# Replacements in a minibinder against a Pandoraea acyl dehydratase

Target, an acyl dehydratase from Pandoraea (possibly one domain of it): MGKIVAVGETFSASHHFSPDSIREFSTLAHDFNPLHLDAEYAAADPRFGGLISSGTQQMSYLAALLATHYSKTAQPLGLEFDMKLRRAVHAGDDITVRWTVTESLWKEKLAGDIVSLDGEAVNQHGETVIAATAKILVCAKPT

Starting binder, 81 residues: SSDRLRLNITFTISVDDKEIVLLEETLEDLDLEEARAILAQFSFGSFFIAFLGRQDVVQDLEANPEDVRVRLKFDIEDEDD

The predicted pose of the binder on its target:
């Protein structure tokens, strides 16, 4: 079967980073850094001045968008992720994660498309939080 | 033969352009179904969670969130004879 994914496709999702969601994610992930858990401790840190999200939460939301999007019609498998963390995310921020397909090549031997994407996470002020690229293998669903 | 695959797995973090290898593994003598099954076990988001307990990763992200680059690669190669 030939090409499944078109170049130029774009998709996004938005996430509100409430203090509770930041604490809940970090607790589930066993990340007990007080910068993600204790608002008074975080407020005292001159670098941040308040509770911040872990980079892992941000990267997880961006990466998961690929799986959520492609699993509706196909079987996506992650091959490469390259993520540069550019800016801290504070409690109360709204973050939009987005991917755009830049290349898609059918690979007969792998029975799937090798899909390259540019990605980003952007805050409510239009500032970049993550600059990213990814490569995934997109296969037809098993029957 | 031409249907045998090698899967190279690397997970790195870079701080100030200095790369730290968090995971490096090679799995050999795979067919396509085996390689896809391995890749399918890594959810796009949960892989990052699985490495949160590593002390050096957590410390680097906390210290300089704006200078951190995270790279994960599952490189699929044909095995040579």

The site combines a hydrophobic helical surface with an exposed strand edge. The binder's third strand pairs with the backbone of target L79, F81, M83 and L85. Its first helix lies alongside, setting F44 among target A63, L66, A67, P76, L77, G78, F81 and I136. Its second helix brings E62 close to target D31.

Every structure and binding change here is computed by a predictive model, and none is measured. Each mutant is built on the best design so far, the incumbent, and compared with it. Replacements always refer to the binder.

## F44Y + F47K + Q59D

F44Y + F47K + Q59D is predicted to bind worse, so the starting design remains the incumbent. In the first helix, Y44 keeps target A67, L77 and G78 but loses the rest of its pocket, which may be too nonpolar for a hydroxyl. K47 finds no steady partner, while D59 puts negative charge near target D31. Either the poorer packing or the repulsion could be responsible.

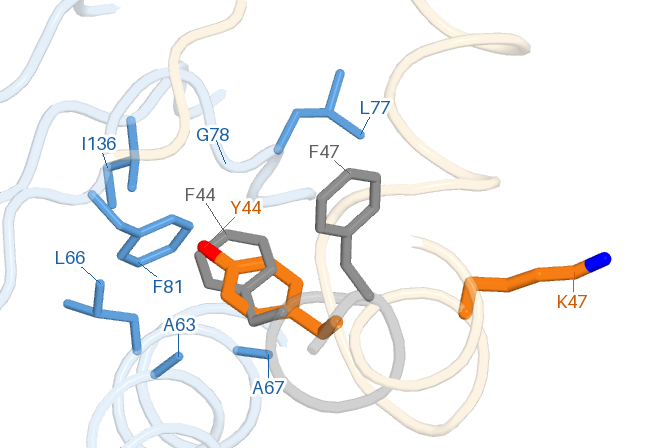
F44Y + F47K near target A63, L66, A67 and F81, with old side chains gray, new ones orange and target residues blue. In every panel, a dashed line is a polar contact in that particular model; the text counts only contacts that most of the models share.

## N8K + G45S + E62D

With N8K + G45S + E62D, predicted binding is essentially unchanged, and the incumbent stays. Position 8 has no steady target contact. S45 rests against target S60, where glycine made a backbone hydrogen bond. D62 trades a backbone hydrogen bond to target R47 for bonds to target N33 and H36, but remains near the like charge of target D31.

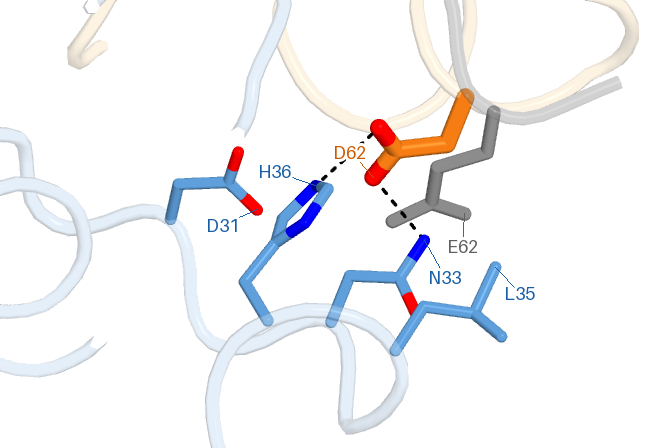
E62D beside target D31, N33, L35 and H36.

## F48Y + F74V + I76S

F48Y + F74V + I76S is predicted to bind far worse and is dropped. The model cannot place this mutant reliably, so its contacts are unknown. In the incumbent, binder F48 sits against target M59, A63 and M83, while F74 and I76 cover target L79. Adding polarity and removing bulk plausibly weakens both greasy patches.

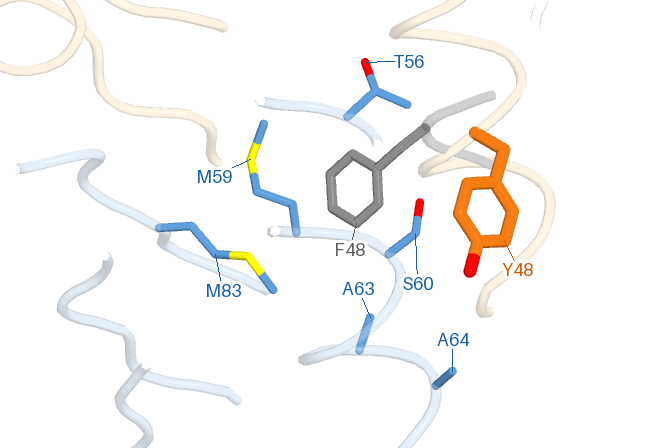
F48Y with target M59, A63 and M83.

## D3E + E62Y + F74Y

D3E + E62Y + F74Y is expected to hurt binding and is not kept. The longer E3 forms a salt bridge with target K109. Y62 sheds the charge near target D31 and hydrogen-bonds to the backbone of target G55 instead of R47. Y74 preserves pairing and packing with target L79. These contacts do not explain the decline.

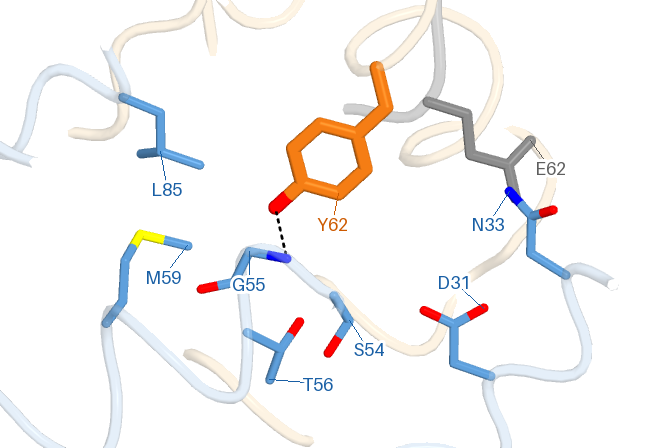
E62Y near target D31, S54, G55 and T56.

## A50M + E62D + V68A

A50M + E62D + V68A is predicted to bind better and becomes the incumbent. The shorter acid D62 nestles against target H36 and hydrogen-bonds to it. On the third strand, A68 retains both pairing and packing with target L85, and M50 has no steady contact. The histidine interaction may help, but E62D also appeared in a neutral mutant, so it cannot take sole credit.

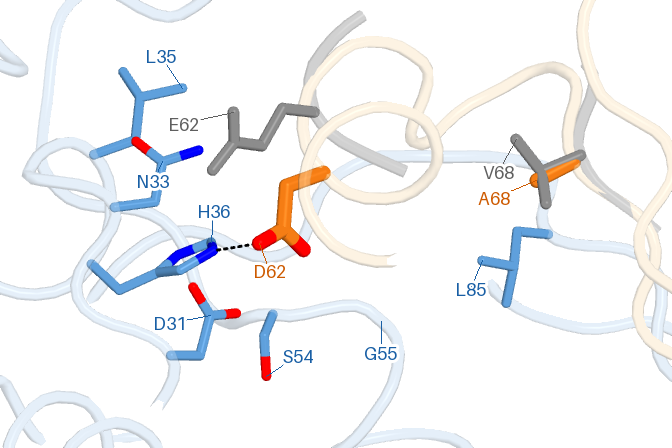
E62D + V68A with target D31, H36, S54 and L85.

## R36K + S46P + L61I

R36K + S46P + L61I is expected to help, and all three replacements carry forward. K36 still lies against target L77 and C139, keeping the hydrogen bond to the backbone of target L110 but not A111. P46 makes no steady contact, and I61 only grazes the target. Binder S43 gains packing and a hydrogen bond at target G78, so a small shift of the first helix may contribute.

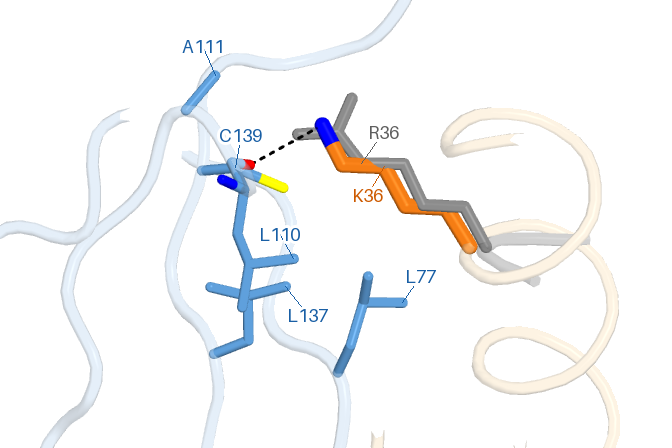
R36K among target L77, L110, A111 and C139.

## L39E + F47Y + A63G

For L39E + F47Y + A63G, predicted binding is far worse, with no dependable bound arrangement, and the incumbent stands. Binder L39 normally meets target L77 and L79, an unwelcoming place for a carboxylate. Binder F47 and A63 had little target contact, though glycine could loosen the second helix. The buried charge is a likely but unproven cause.

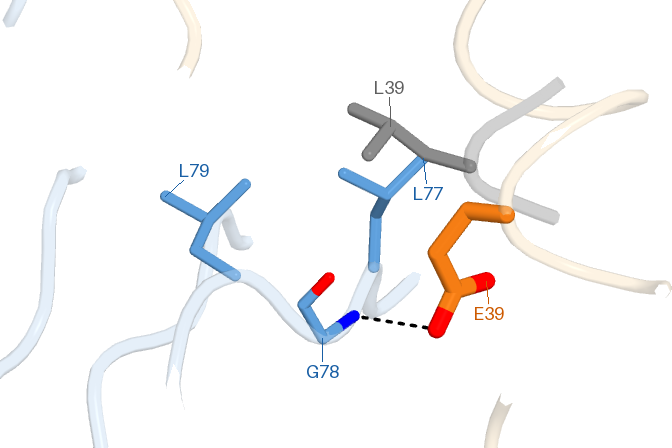
L39E beside target L77, G78 and L79.

## F44Q + I61A + L72Y

F44Q + I61A + L72Y is predicted to bind much worse and is discarded. Of the pocket that phenylalanine filled, polar Q44 touches only target A67. A61 merely brushes target L85, while Y72 keeps its strand pairing and adds packing on target F81. The vacated pocket looks like the main cost.

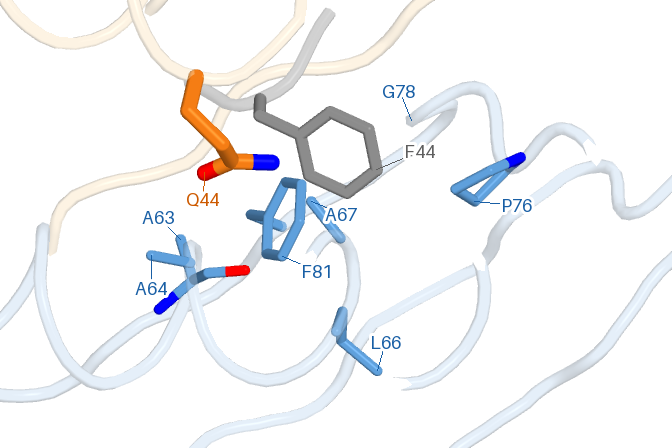
F44Q with target L66, A67, P76 and F81.

## R69H + R71K

R69H + R71K leaves predicted binding about level, so the incumbent is retained. On the third strand, H69 exchanges a salt bridge with target D82 for a hydrogen bond and packing, and removes a positive charge near target K84. K71 leans on target D82 as arginine did. Lost attraction and relieved repulsion may cancel.

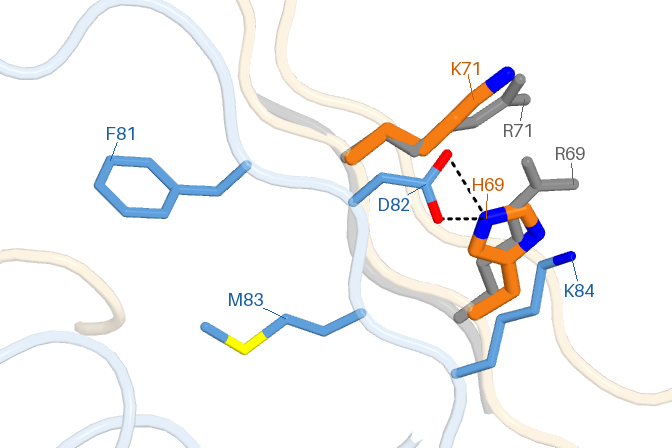
R69H + R71K beside target D82 and K84.

## A40S + R71G + I76V

A40S + R71G + I76V is expected to weaken binding and is set aside. G71 gives up packing on target D82, and V76 scarcely reaches target L110, which isoleucine contacted. S40 remains marginal near target L77, and binder K36 loses its hold on target L110 and C139. Thinner packing and a more flexible strand could both matter.

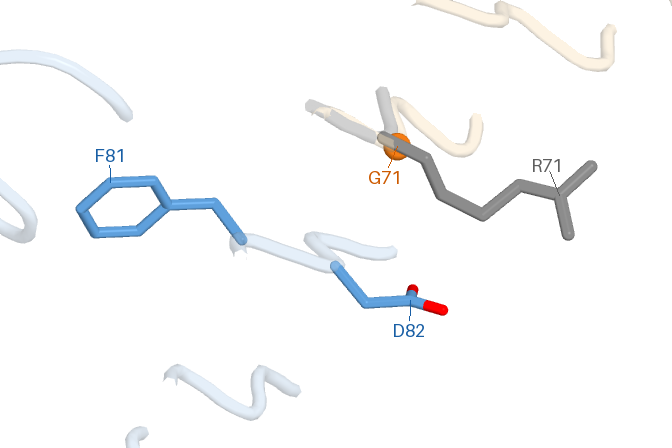
R71G next to target F81 and D82.

## F44M + A68L

The F44M + A68L mutant is predicted to bind worse and goes no further. M44 reaches most of the pocket but misses target L77. L68 keeps the contacts with target L85, yet nearby binder P65 loses its backbone pairing with target R87 and its packing on target F48. Methionine may fill the pocket less well than a flat ring, or leucine may displace the adjoining loop.

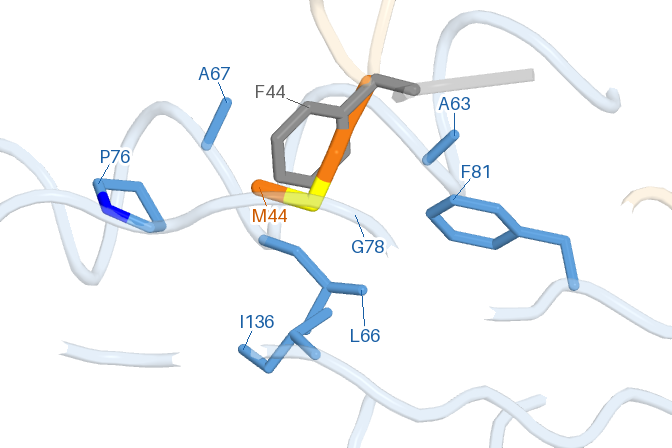
F44M among target L66, A67, P76 and F81.

## F44Y + R71N + L72G

F44Y + R71N + L72G is expected to hurt, leaving the incumbent in place. Y44 contacts only target A63 and A67, again losing much of the pocket. N71 hydrogen-bonds to target D82. G72 still pairs with target F81, although glycine generally makes a strand less stable.

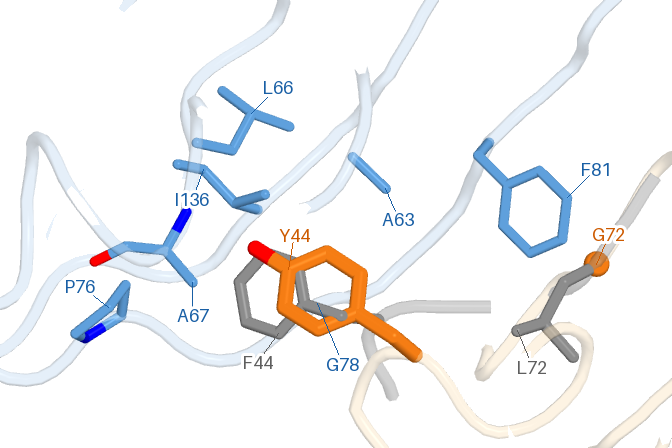
F44Y + L72G near target A63, A67, G78 and F81.

## V58L + D62E + F74N

Predicted binding falls with V58L + D62E + F74N, which is not adopted. L58 touches target D31 as valine did. E62 keeps target H36 and gains N33, but loses the contacts that aspartate made with target S54 and G55. N74 stays paired with target L79 and adds a hydrogen bond to the backbone of G78, but its small polar side chain probably shields that leucine poorly.

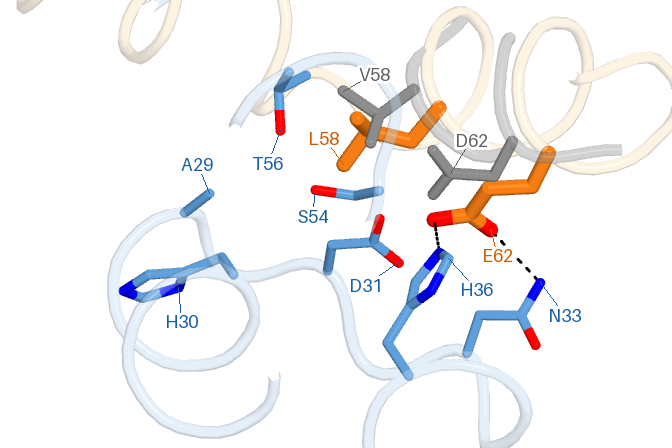
D62E + V58L with target D31, N33, H36 and S54.

## S43W + P46L

S43W + P46L is predicted to bind worse, and the incumbent holds. W43 spreads across target L66, L77, G78, F81 and I136, giving up serine's hydrogen bond to G78. L46 has no steady contact. Binder F44 loses target G78, and binder K36 loses target L110 and C139, suggesting that tryptophan crowds an occupied pocket and shifts the helix.

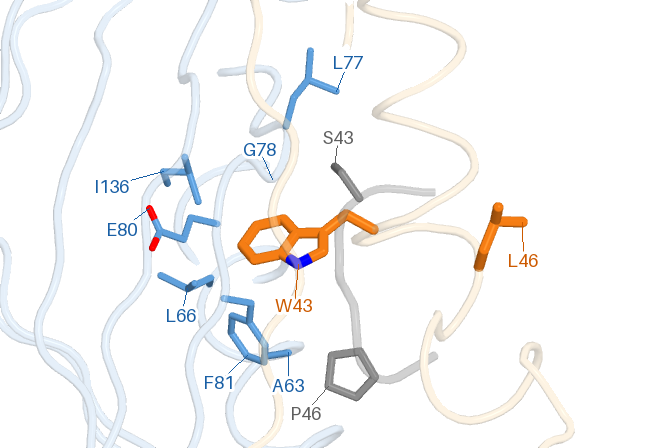
S43W + P46L with target L66, L77, G78, F81 and I136.

## G45P + V58A + F74G

G45P + V58A + F74G is expected to hurt binding and is left behind. G74 still pairs with target L79 but has no side chain to cover it, and A58 no longer reaches target D31. P45 gains target F81, while binder L39 and F44 lose target L77 and L66, respectively. The missing ring and a proline-distorted helix are both plausible causes.

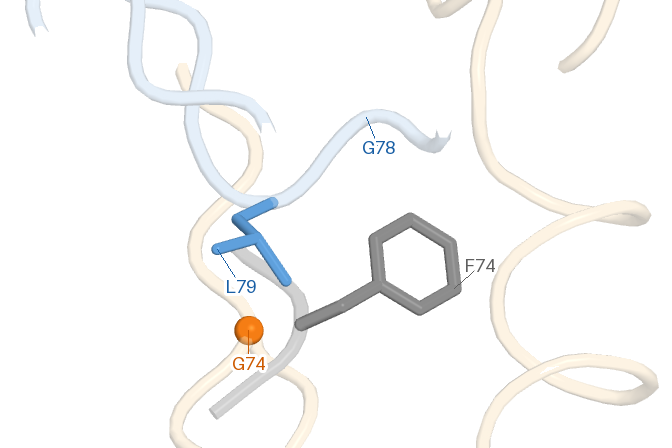
F74G beside target G78 and L79.

## D62L + V70K

D62L + V70K is predicted to bind far worse and is rejected. No trustworthy complex emerges, so only the old contacts offer clues. Leucine cannot reproduce the side-chain hydrogen bonds of binder D62 around target H36 and G55. Lysine introduces charge where binder V70 met hydrophobic target M59. Both replacements appear mismatched to their surroundings.

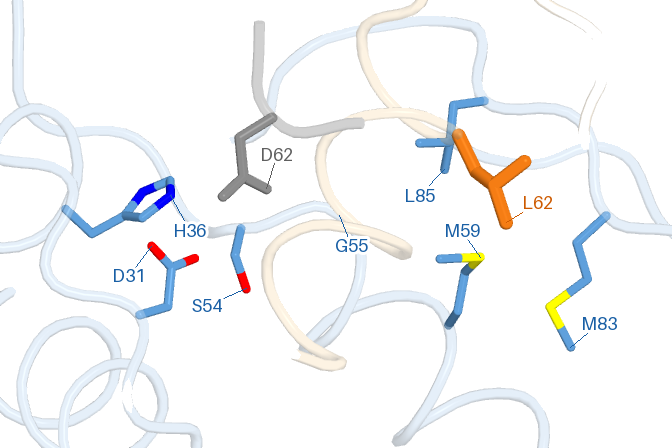
D62L, laid onto the earlier design's pose, near target D31, H36, S54 and G55.

## G45R + A63T

G45R + A63T is predicted to bind better and takes over as the incumbent. At the end of the second helix, T63 packs against target R47, which alanine hardly reached. R45 has no steady target contact, but binder F47 now settles against target M59, A63 and F81. The gain may come from this added hydrophobic packing, though neither replacement is tested alone.

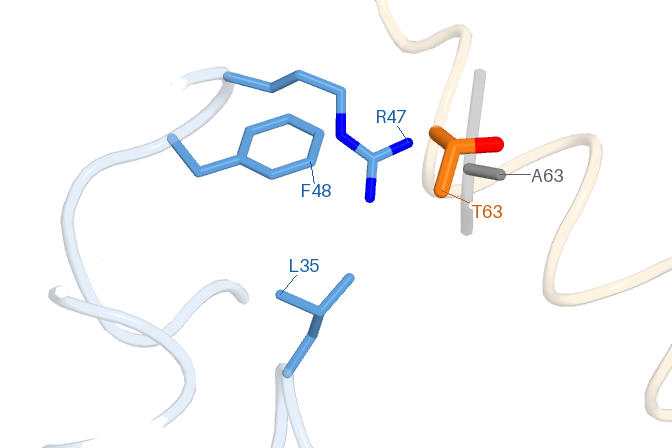
A63T near target L35, R47 and F48.

## F44Y + G53M

With F44Y + G53M, the design is predicted to bind worse, and the incumbent stays. Y44 retains most of the pocket this time, losing only target I136. M53, in a loop, has no steady contact, yet binder V58 loses target T56 and binder D62 loses its hydrogen bond to target S54. The hydroxyl may fit poorly, or the loop may need glycine's flexibility.

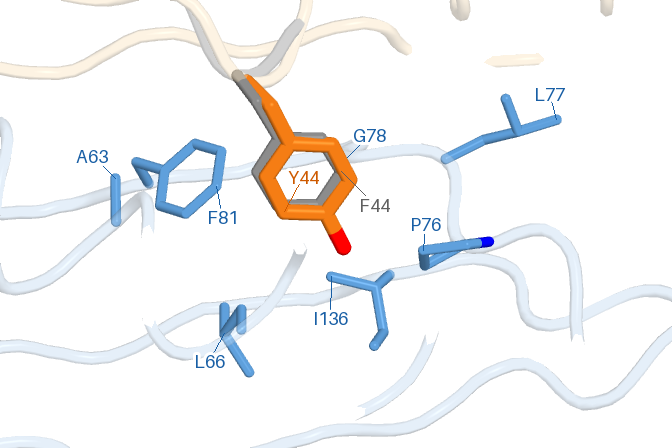
F44Y among target L66, P76, L77, F81 and I136.

## The resulting design

The best design carries R36K + G45R + S46P + A50M + L61I + E62D + A63T + V68A. It is predicted to bind far better than the start, with a confidently modelled interface.

Final sequence: SSDRLRLNITFTISVDDKEIVLLEETLEDLDLEEAKAILAQFSFRPFFIMFLGRQDVVQDIDTNPEDARVRLKFDIEDEDD

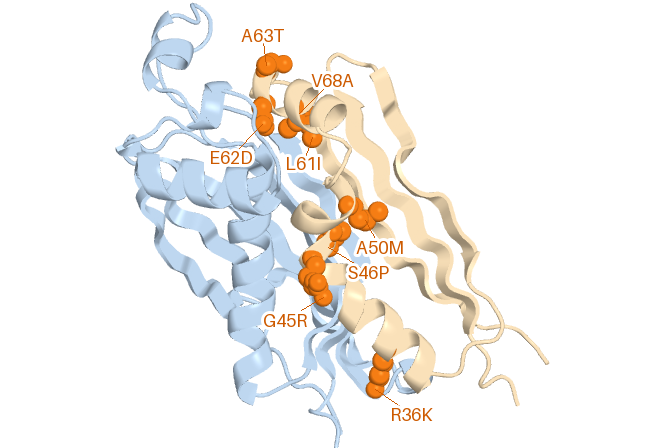
The whole final complex, with the target pale blue, the binder pale orange and side chains that differ from the start as orange spheres.

## What this target wants

Because replacements come in groups, these preferences are inferences. The predictions favor a binder strand paired with target L79 through L85, with small A68 and hydrophobic V70, L72 and F74. Binder positions 69 and 71, facing target D82, tolerate modest polar exchanges.

On the first helix, they favor phenylalanine at 44, in the pocket around target L66, L77 and F81; every mutant with tyrosine, methionine or glutamine there is predicted to bind worse. Small S43 hydrogen-bonds to target G78, and binder L39, F47 and F48 extend the nonpolar face. On the second helix, they favor a short acid at 62 to engage target H36, S54 and G55, with T63 against target R47.

The predictions argue against charge at binder 39 or 70, bulk at 43 or 62, glycine in the pairing strand, and loss of phenylalanine at 74. An added contact is not enough if it disturbs the packing around it.